Tuning a nanobody against the Shewanella Rho-binding antiterminator

The starting design is a 114-residue nanobody that sits against the beta strands of the Rho-binding antiterminator from Shewanella. Of its three binding loops, CDR2 supplies most of the contacts, with help from CDR1, CDR3 and the framework between them. Every structure and outcome here is an in silico prediction, not a measurement.

Target sequence: MKQSEEQNILACEYHDYIEIICLYRYNVTITLTDNRLIQGQFHTTGFTTHQQHKYEVIKGFDDNQHPIEVKLTEIVKIDVNNQNAQFSSVRFDL

Starting nanobody: QVQLVESGGGLVQAGGSLRLSCAASGSILSDYAIGWYRQAPGKQRELVAAIFTEDNTYYADSVKGRFTLSRDNAKNTVYLQMNSLKPEDTAVYYCNVMKRRSYWGQGTQVTVSS

Predicted starting complex, target first:
Amino acid sequence: MKQSEEQNILACEYHDYIEIICLYRYNVTITLTDNRLIQGQFHTTGFTTHQQHKYEVIKGFDDNQHPIEVKLTEIVKIDVNNQNAQFSSVRFDL
Amino acid sequence: QVQLVESGGGLVQAGGSLRLSCAASGSILSDYAIGWYRQAPGKQRELVAAIFTEDNTYYADSVKGRFTLSRDNAKNTVYLQMNSLKPEDTAVYYCNVMKRRSYWGQGTQVTVSS
Repeated sequence: MKQSEEQNILACEYHDYIEIICLYRYNVTITLTDNRLIQGQFHTTGFTTHQQHKYEVIKGFDDNQHPIEVKLTEIVKIDVNNQNAQFSSVRFDL
Repeated sequence: QVQLVESGGGLVQAGGSLRLSCAASGSILSDYAIGWYRQAPGKQRELVAAIFTEDNTYYADSVKGRFTLSRDNAKNTVYLQMNSLKPEDTAVYYCNVMKRRSYWGQGTQVTVSS
């Protein structure tokens, strides 16, 4: 029986959007699983460790110039605020 | 509760060097991104440099090539090495960590005379 992975977004496609926002330093609004919004620019990906578990994160700055890291598993949606960006919005079904 | 203490500021002539320290208690700094900021009188606080997990670094254009971040995990401390200092670098320097909220130290004064 096939896994119901037709849930639209594959892991590879998901990373492609993340790479694009980091490459072009887009101004984005990220909606988290707990409905918090983070606005900022993100520069690169990496990993952080909490309680001996590794989590993939994006690293950058919020609109108040705080250095922040956002776990990819906590992202519901990314909206790109720039005009003429390669995409305007992407939803992650995680 | 996170507490941050900056140290290493002082008076130095232009062209000189200082090393600032940000020591933390109540949190393991290696698990978080750490920012260094400065505020000159009458100006807004501005980001100077940041160090992320895995030691990725960011530097403001005004300090790039002159300032270097590092960390000592055994001492739970982040360092800002400041070389080729200019009078424009005169400010109170603060370190910051963002967890669920922002934690700031009390600041350390850097004065660069011409």

Residues are numbered sequentially along each chain, not by an antibody scheme. At the center of the site, the target's Phe61 and Pro67 form a hydrophobic patch, covered by the nanobody's Ala33, Leu47, Ala50, Phe52 and Tyr58. On one side, the nanobody's Thr53, Glu54 and Asn56 form a polar network with the target's Lys59, Glu69 and Phe47 backbone. On the other, the nanobody's Tyr37 hydrogen bonds to the backbone of target Gln65, while Met98 and Ser102 of CDR3 meet target His66. Each design is made from the best one so far, called the parent, and compared with it.

Gly35→Glu, in CDR1, is expected to reduce affinity sharply. The glycine only grazes target Pro67, and with glutamate the nanobody cannot be placed reliably on the target. A position that had no side chain may lack room for a long, charged one so near the hydrophobic patch.

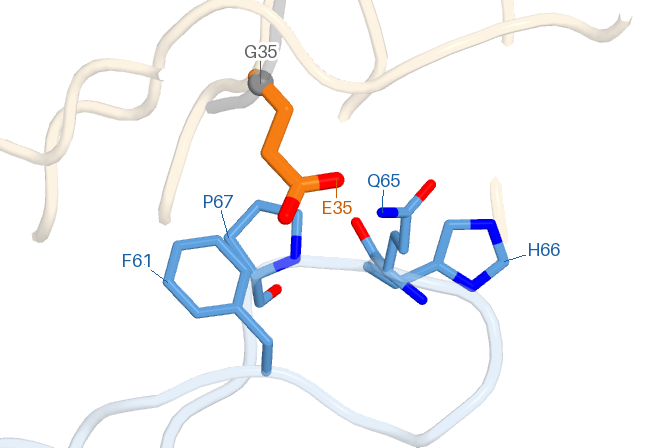
Gly35→Glu laid onto the parent's pose, with the old residue in gray, the new one in orange and target Phe61, Gln65, His66 and Pro67 in blue. Each close-up shows one of several predicted models, with close polar atoms joined by dashes; the text counts only contacts that most of the models share.

Ala33→Phe, also in CDR1, badly underperforms in silico. Alanine rests its methyl group on target Pro67, whereas the phenylalanine design finds no convincing way to dock. Aromatic rings often pack well against proline, so the likely problem here is size.

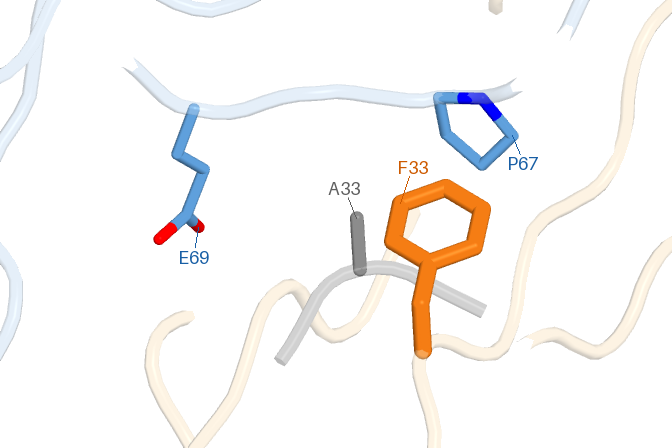
Ala33→Phe beside target Pro67 and Glu69.

With Thr53→Val in CDR2, predicted binding is far weaker. The threonine hydrogen bonds to the target's Lys59, Glu69 and Phe47 backbone, while the valine design has no dependable pose. Valine has nearly the same shape but carries a methyl in place of the hydroxyl, which suggests that this polar spot needs the side chain's hydrogen bonds.

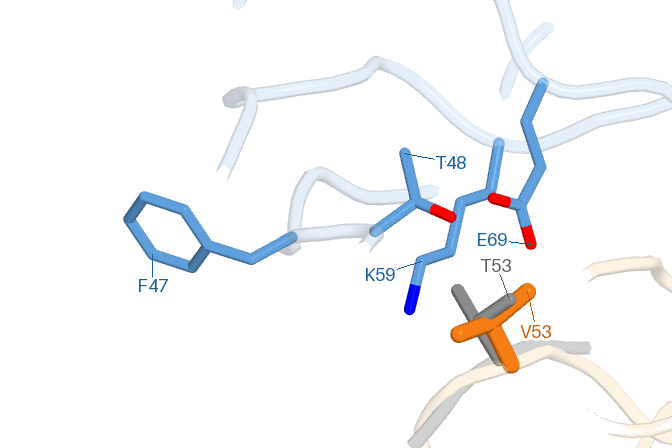
Thr53→Val on the parent's pose, with target Phe47, Thr48, Lys59 and Glu69.

In CDR3, Ser102→Asp is expected to reduce affinity greatly. Serine hydrogen bonds to target His66, and after the mutation the whole arrangement becomes uncertain. Aspartate can pair with histidine in principle, but it is larger, charged and normally unable to donate a hydrogen bond, any of which could matter.

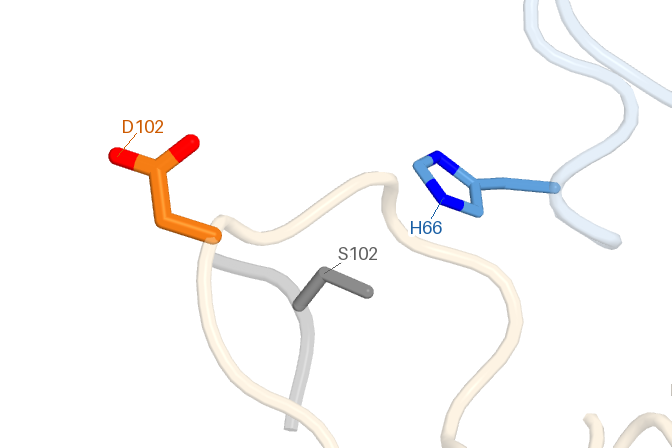
Ser102→Asp on the parent's pose, next to target His66.

Phe52→Tyr underperforms the parent by a wide margin in silico. This CDR2 ring lies in the middle of the interface, against target Lys59, Gly60, Phe61, Pro67 and Glu69. Tyrosine adds only a hydroxyl, yet no trustworthy complex emerges. The ring may be too closely enclosed to accept an extra polar group.

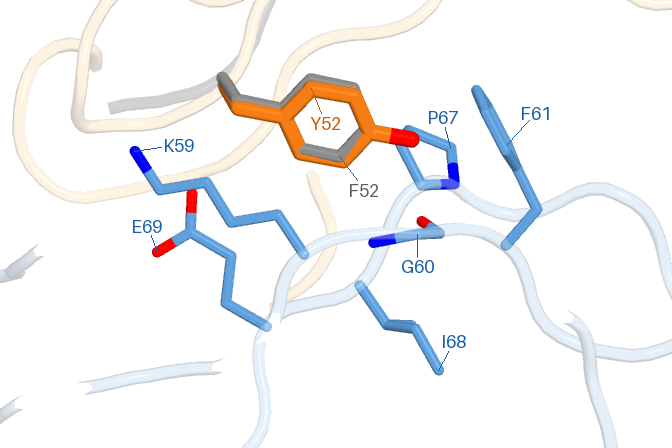
Phe52→Tyr on the parent's pose, among target Lys59, Gly60, Phe61, Pro67 and Glu69.

Phe52→Leu makes predicted binding much weaker. Leucine keeps the position hydrophobic, but without the ring's broad contact across the target strands, the design has no settled placement. Hydrophobicity alone seems insufficient, perhaps because a branched side chain cannot reproduce a flat face.

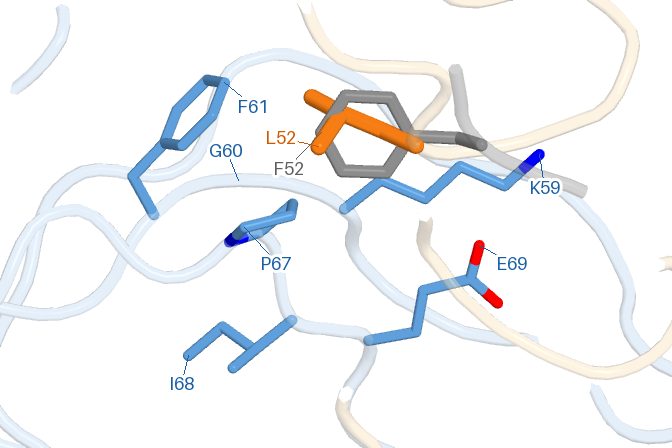
Phe52→Leu on the parent's pose, facing target Lys59, Phe61, Pro67 and Glu69.

For Ala50→Lys, at the start of CDR2, the expected result is a large reduction in affinity. Alanine nestles against target Phe61 and Pro67, and the lysine design gives no reliable complex. Lysine would probably crowd this nonpolar spot and bury a charge there.

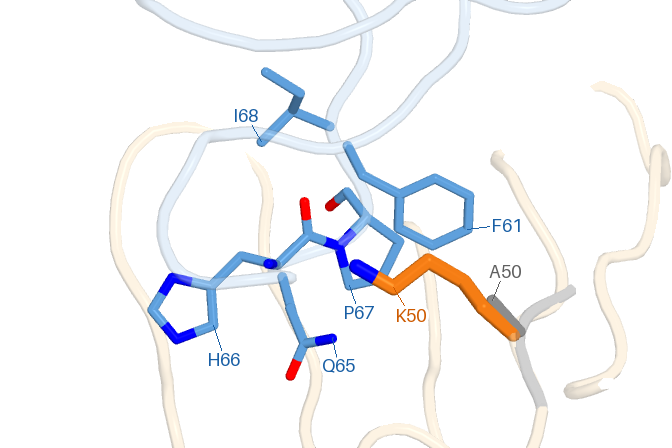
Ala50→Lys on the parent's pose, with target Phe61, Gln65, His66 and Pro67.

Gly35→Arg underperforms heavily in silico. Glycine's faint contact with target Pro67 again gives way to an uncertain pose. Since both charges fare poorly, limited space or the cost of burying any charge is a better explanation than charge sign.

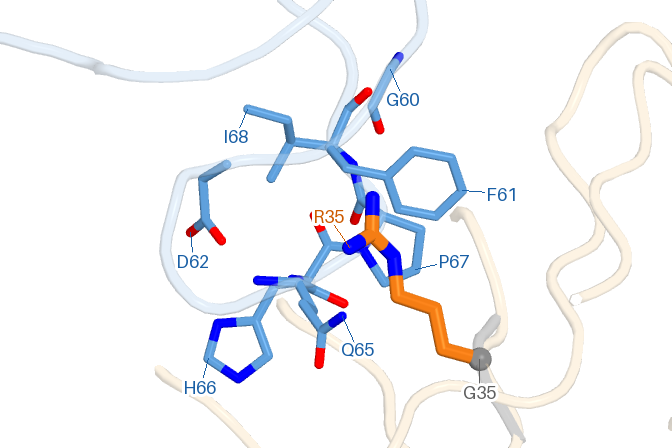
Gly35→Arg on the parent's pose, near target Phe61, Asp62, His66 and Pro67.

Predicted binding is far weaker with Ile34→His in CDR1. The isoleucine hardly reaches target Pro67, so direct contacts do not explain why the histidine design lacks a clear pose. This position usually points into a nanobody's core, where a polar ring could disturb the loop's support.

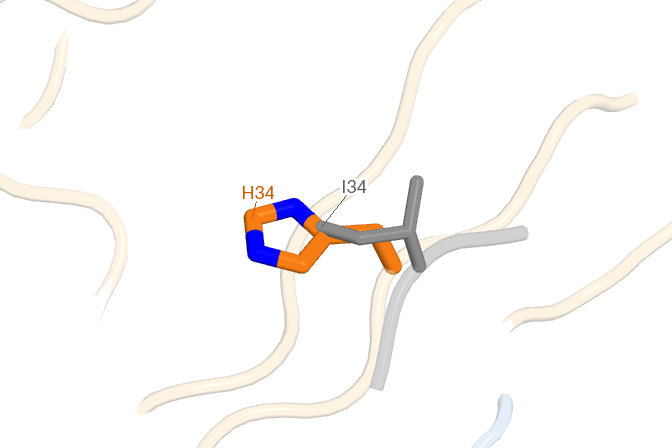
A close-up of Ile34→His, with no target residue near enough to draw.

Tyr32→Arg, in the same loop, is expected to reduce affinity severely. Tyrosine merely brushes target His50, yet the arginine design cannot be positioned with confidence. So slight a contact does not account for the result, and an effect on loop shape is only a guess.

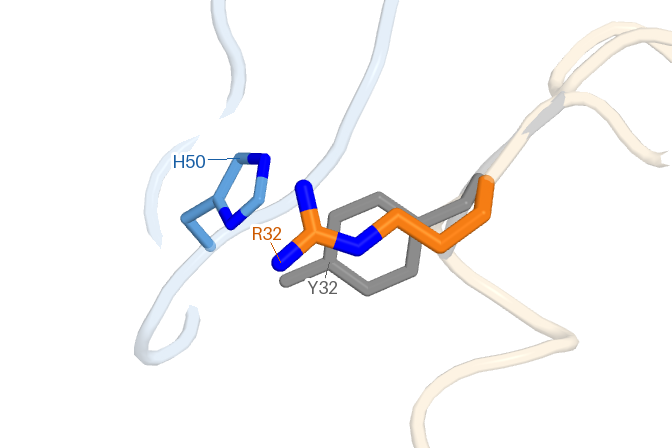
Tyr32→Arg on the parent's pose, beside target His50.

The Phe52→Thr design strongly underperforms in silico. A small polar side chain replaces the ring that spans target Lys59, Phe61 and Pro67, and no credible pose remains. Taken with tyrosine and leucine, this suggests that the site needs phenylalanine's particular mix of size, flatness and nonpolar character.

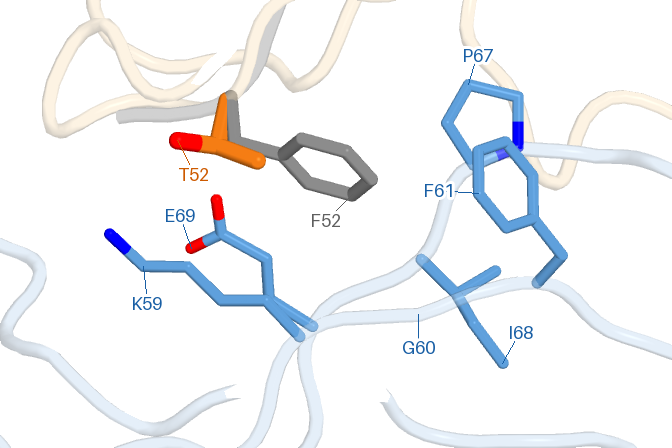
Phe52→Thr on the parent's pose, with target Lys59, Phe61, Pro67 and Glu69.

Ala33→Pro is expected to enhance affinity, and it replaces the starting design as the parent. Proline keeps alanine's contact with target Pro67 and extends it to Ile68 and Glu69. Its compact ring plausibly fills spare room along that strand, and may also stiffen CDR1. The nanobody's CDR2 contacts shift too. Thr53 trades a hydrogen bond with target Lys59 for one with target Thr48, and Glu54 loses both its salt bridge to target Lys59 and its hydrogen bond to the target's Phe47 backbone. The gains apparently outweigh these losses.

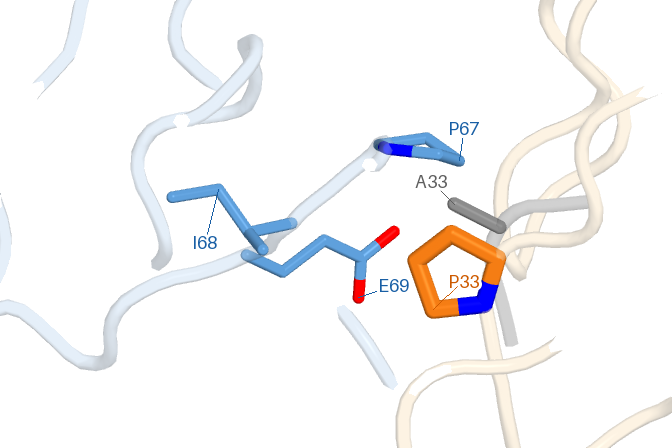
Ala33→Pro alongside target Pro67, Ile68 and Glu69.

With Met98→Ile in CDR3, predicted binding is weaker, so the mutation is not kept. Both side chains lie against target His66, and the differences appear elsewhere. The nanobody's Tyr37 gains contact with that histidine, and its Glu54 recovers the lost salt bridge and hydrogen bond. However, nanobody Leu47 comes away from target Gln65, and Ser102 loses its hydrogen bond to target His66. Isoleucine branches close to the backbone and may fit this edge less readily than flexible methionine.

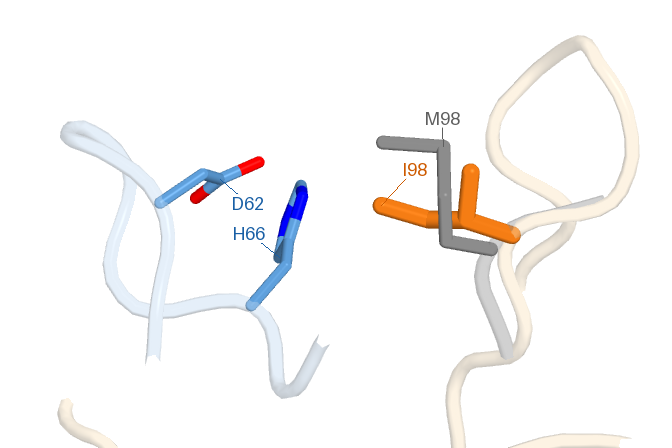
Met98→Ile with target Asp62 and His66.

Asp55→Gly, in CDR2, outperforms the parent in silico and is carried forward alongside Pro33. Neither aspartate nor glycine makes a lasting contact with the target, so the effect looks indirect. Neighboring Glu54 now lies against target Gly46 and regains its hydrogen bond to the target's Phe47 backbone and its salt bridge to Lys59, while the nanobody's Phe52 loses touch with target Gly60. Glycine allows backbone angles that are difficult for other residues, which may let the turn present Glu54 more favorably.

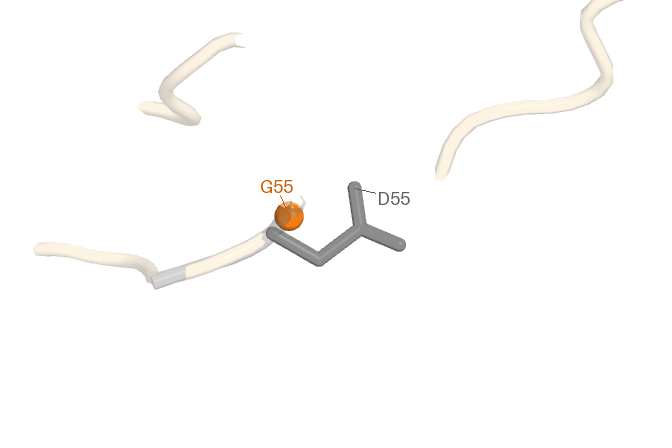
A close-up of Asp55→Gly, with no target residue near enough to draw.

Met98→Ile, repeated on this new parent, is expected to reduce affinity. Isoleucine still touches target His66, and the nanobody's Phe52 regains target Gly60, but the hydrogen bond from Ser102 to the target histidine disappears again. That loss is common to both backgrounds, making it the likeliest cause. Methionine stays.

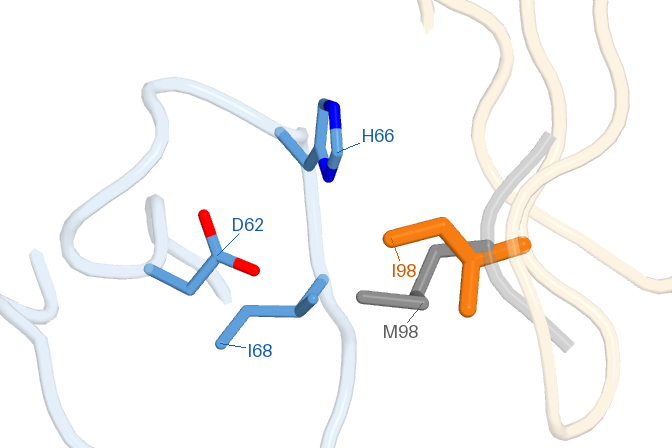
Met98→Ile with target Asp62, His66 and Ile68.

Pro33→Leu leaves predicted binding far weaker. Proline lies along target Pro67, Ile68 and Glu69, whereas the leucine design has no well-defined placement. With alanine tolerated, proline favored, and leucine and phenylalanine both costly, the space appears to suit only a compact residue.

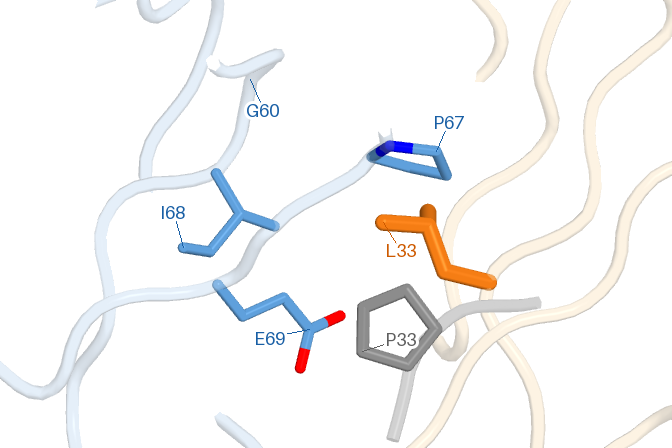
Pro33→Leu beside target Gly60, Pro67, Ile68 and Glu69.

Ile34→Val performs about the same as the parent in silico and is not kept. Either residue only skims target Pro67. Unlike histidine, valine preserves a branched, hydrophobic side chain, which fits a supporting role inside the nanobody.

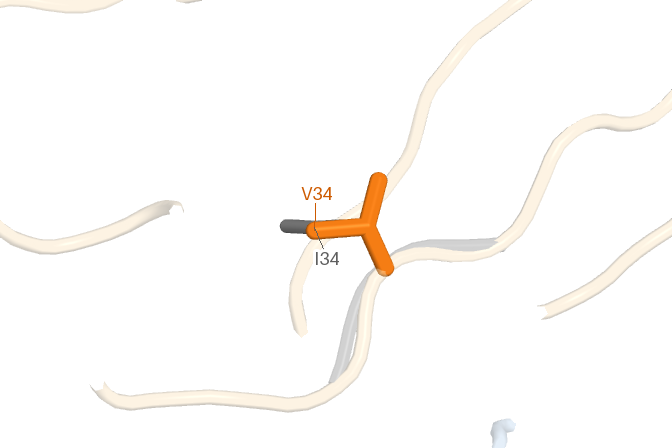
A close-up of Ile34→Val, with no target residue near enough to draw.

The best design overall is Ala33→Pro + Asp55→Gly, with a confidently modelled interface and far stronger predicted binding than the start. In it, Arg100 of CDR3 also forms a salt bridge with target Asp34 and lies against target Arg36, despite the two arginines' like charges. These contacts cannot be assigned to either mutation alone.

Final nanobody: QVQLVESGGGLVQAGGSLRLSCAASGSILSDYPIGWYRQAPGKQRELVAAIFTEGNTYYADSVKGRFTLSRDNAKNTVYLQMNSLKPEDTAVYYCNVMKRRSYWGQGTQVTVSS

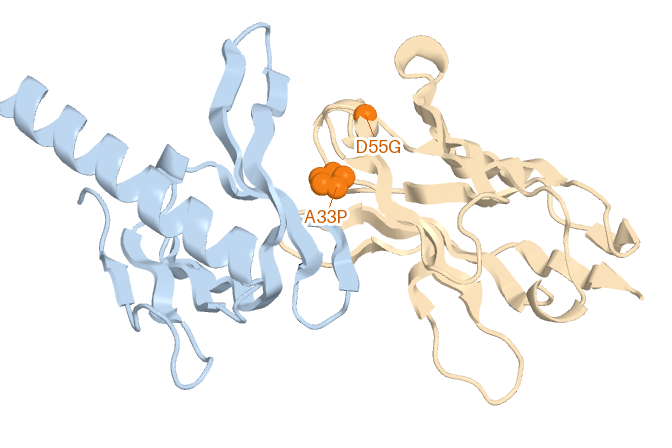
The whole final complex, with the target in pale blue, the nanobody in pale orange and the mutated positions, Pro33 and Gly55, as orange spheres.

For this target, the predictions favor a close-fitting, nonpolar cover over its Phe61 and Pro67. On the nanobody, that means phenylalanine at 52, a compact proline at 33, and small residues at 35 and 50, flanked by Leu47 and Tyr58, which were not varied. Toward the target's Phe47, Thr48, Lys59 and Glu69, they favor a CDR2 with a hydroxyl at 53 and a glycine at 55, which seems to help Glu54 reach its partners. At target His66, they favor the nanobody's flexible Met98 and hydrogen-bonding Ser102. The nanobody changes to avoid are bulk at 33, long charged side chains at 35 or 50, aspartate at 102, and even conservative swaps such as tyrosine at 52, valine at 53 or isoleucine at 98. Positions with little target contact matter as well: the predictions prefer tyrosine to arginine at 32, and a branched hydrophobic residue to histidine at 34.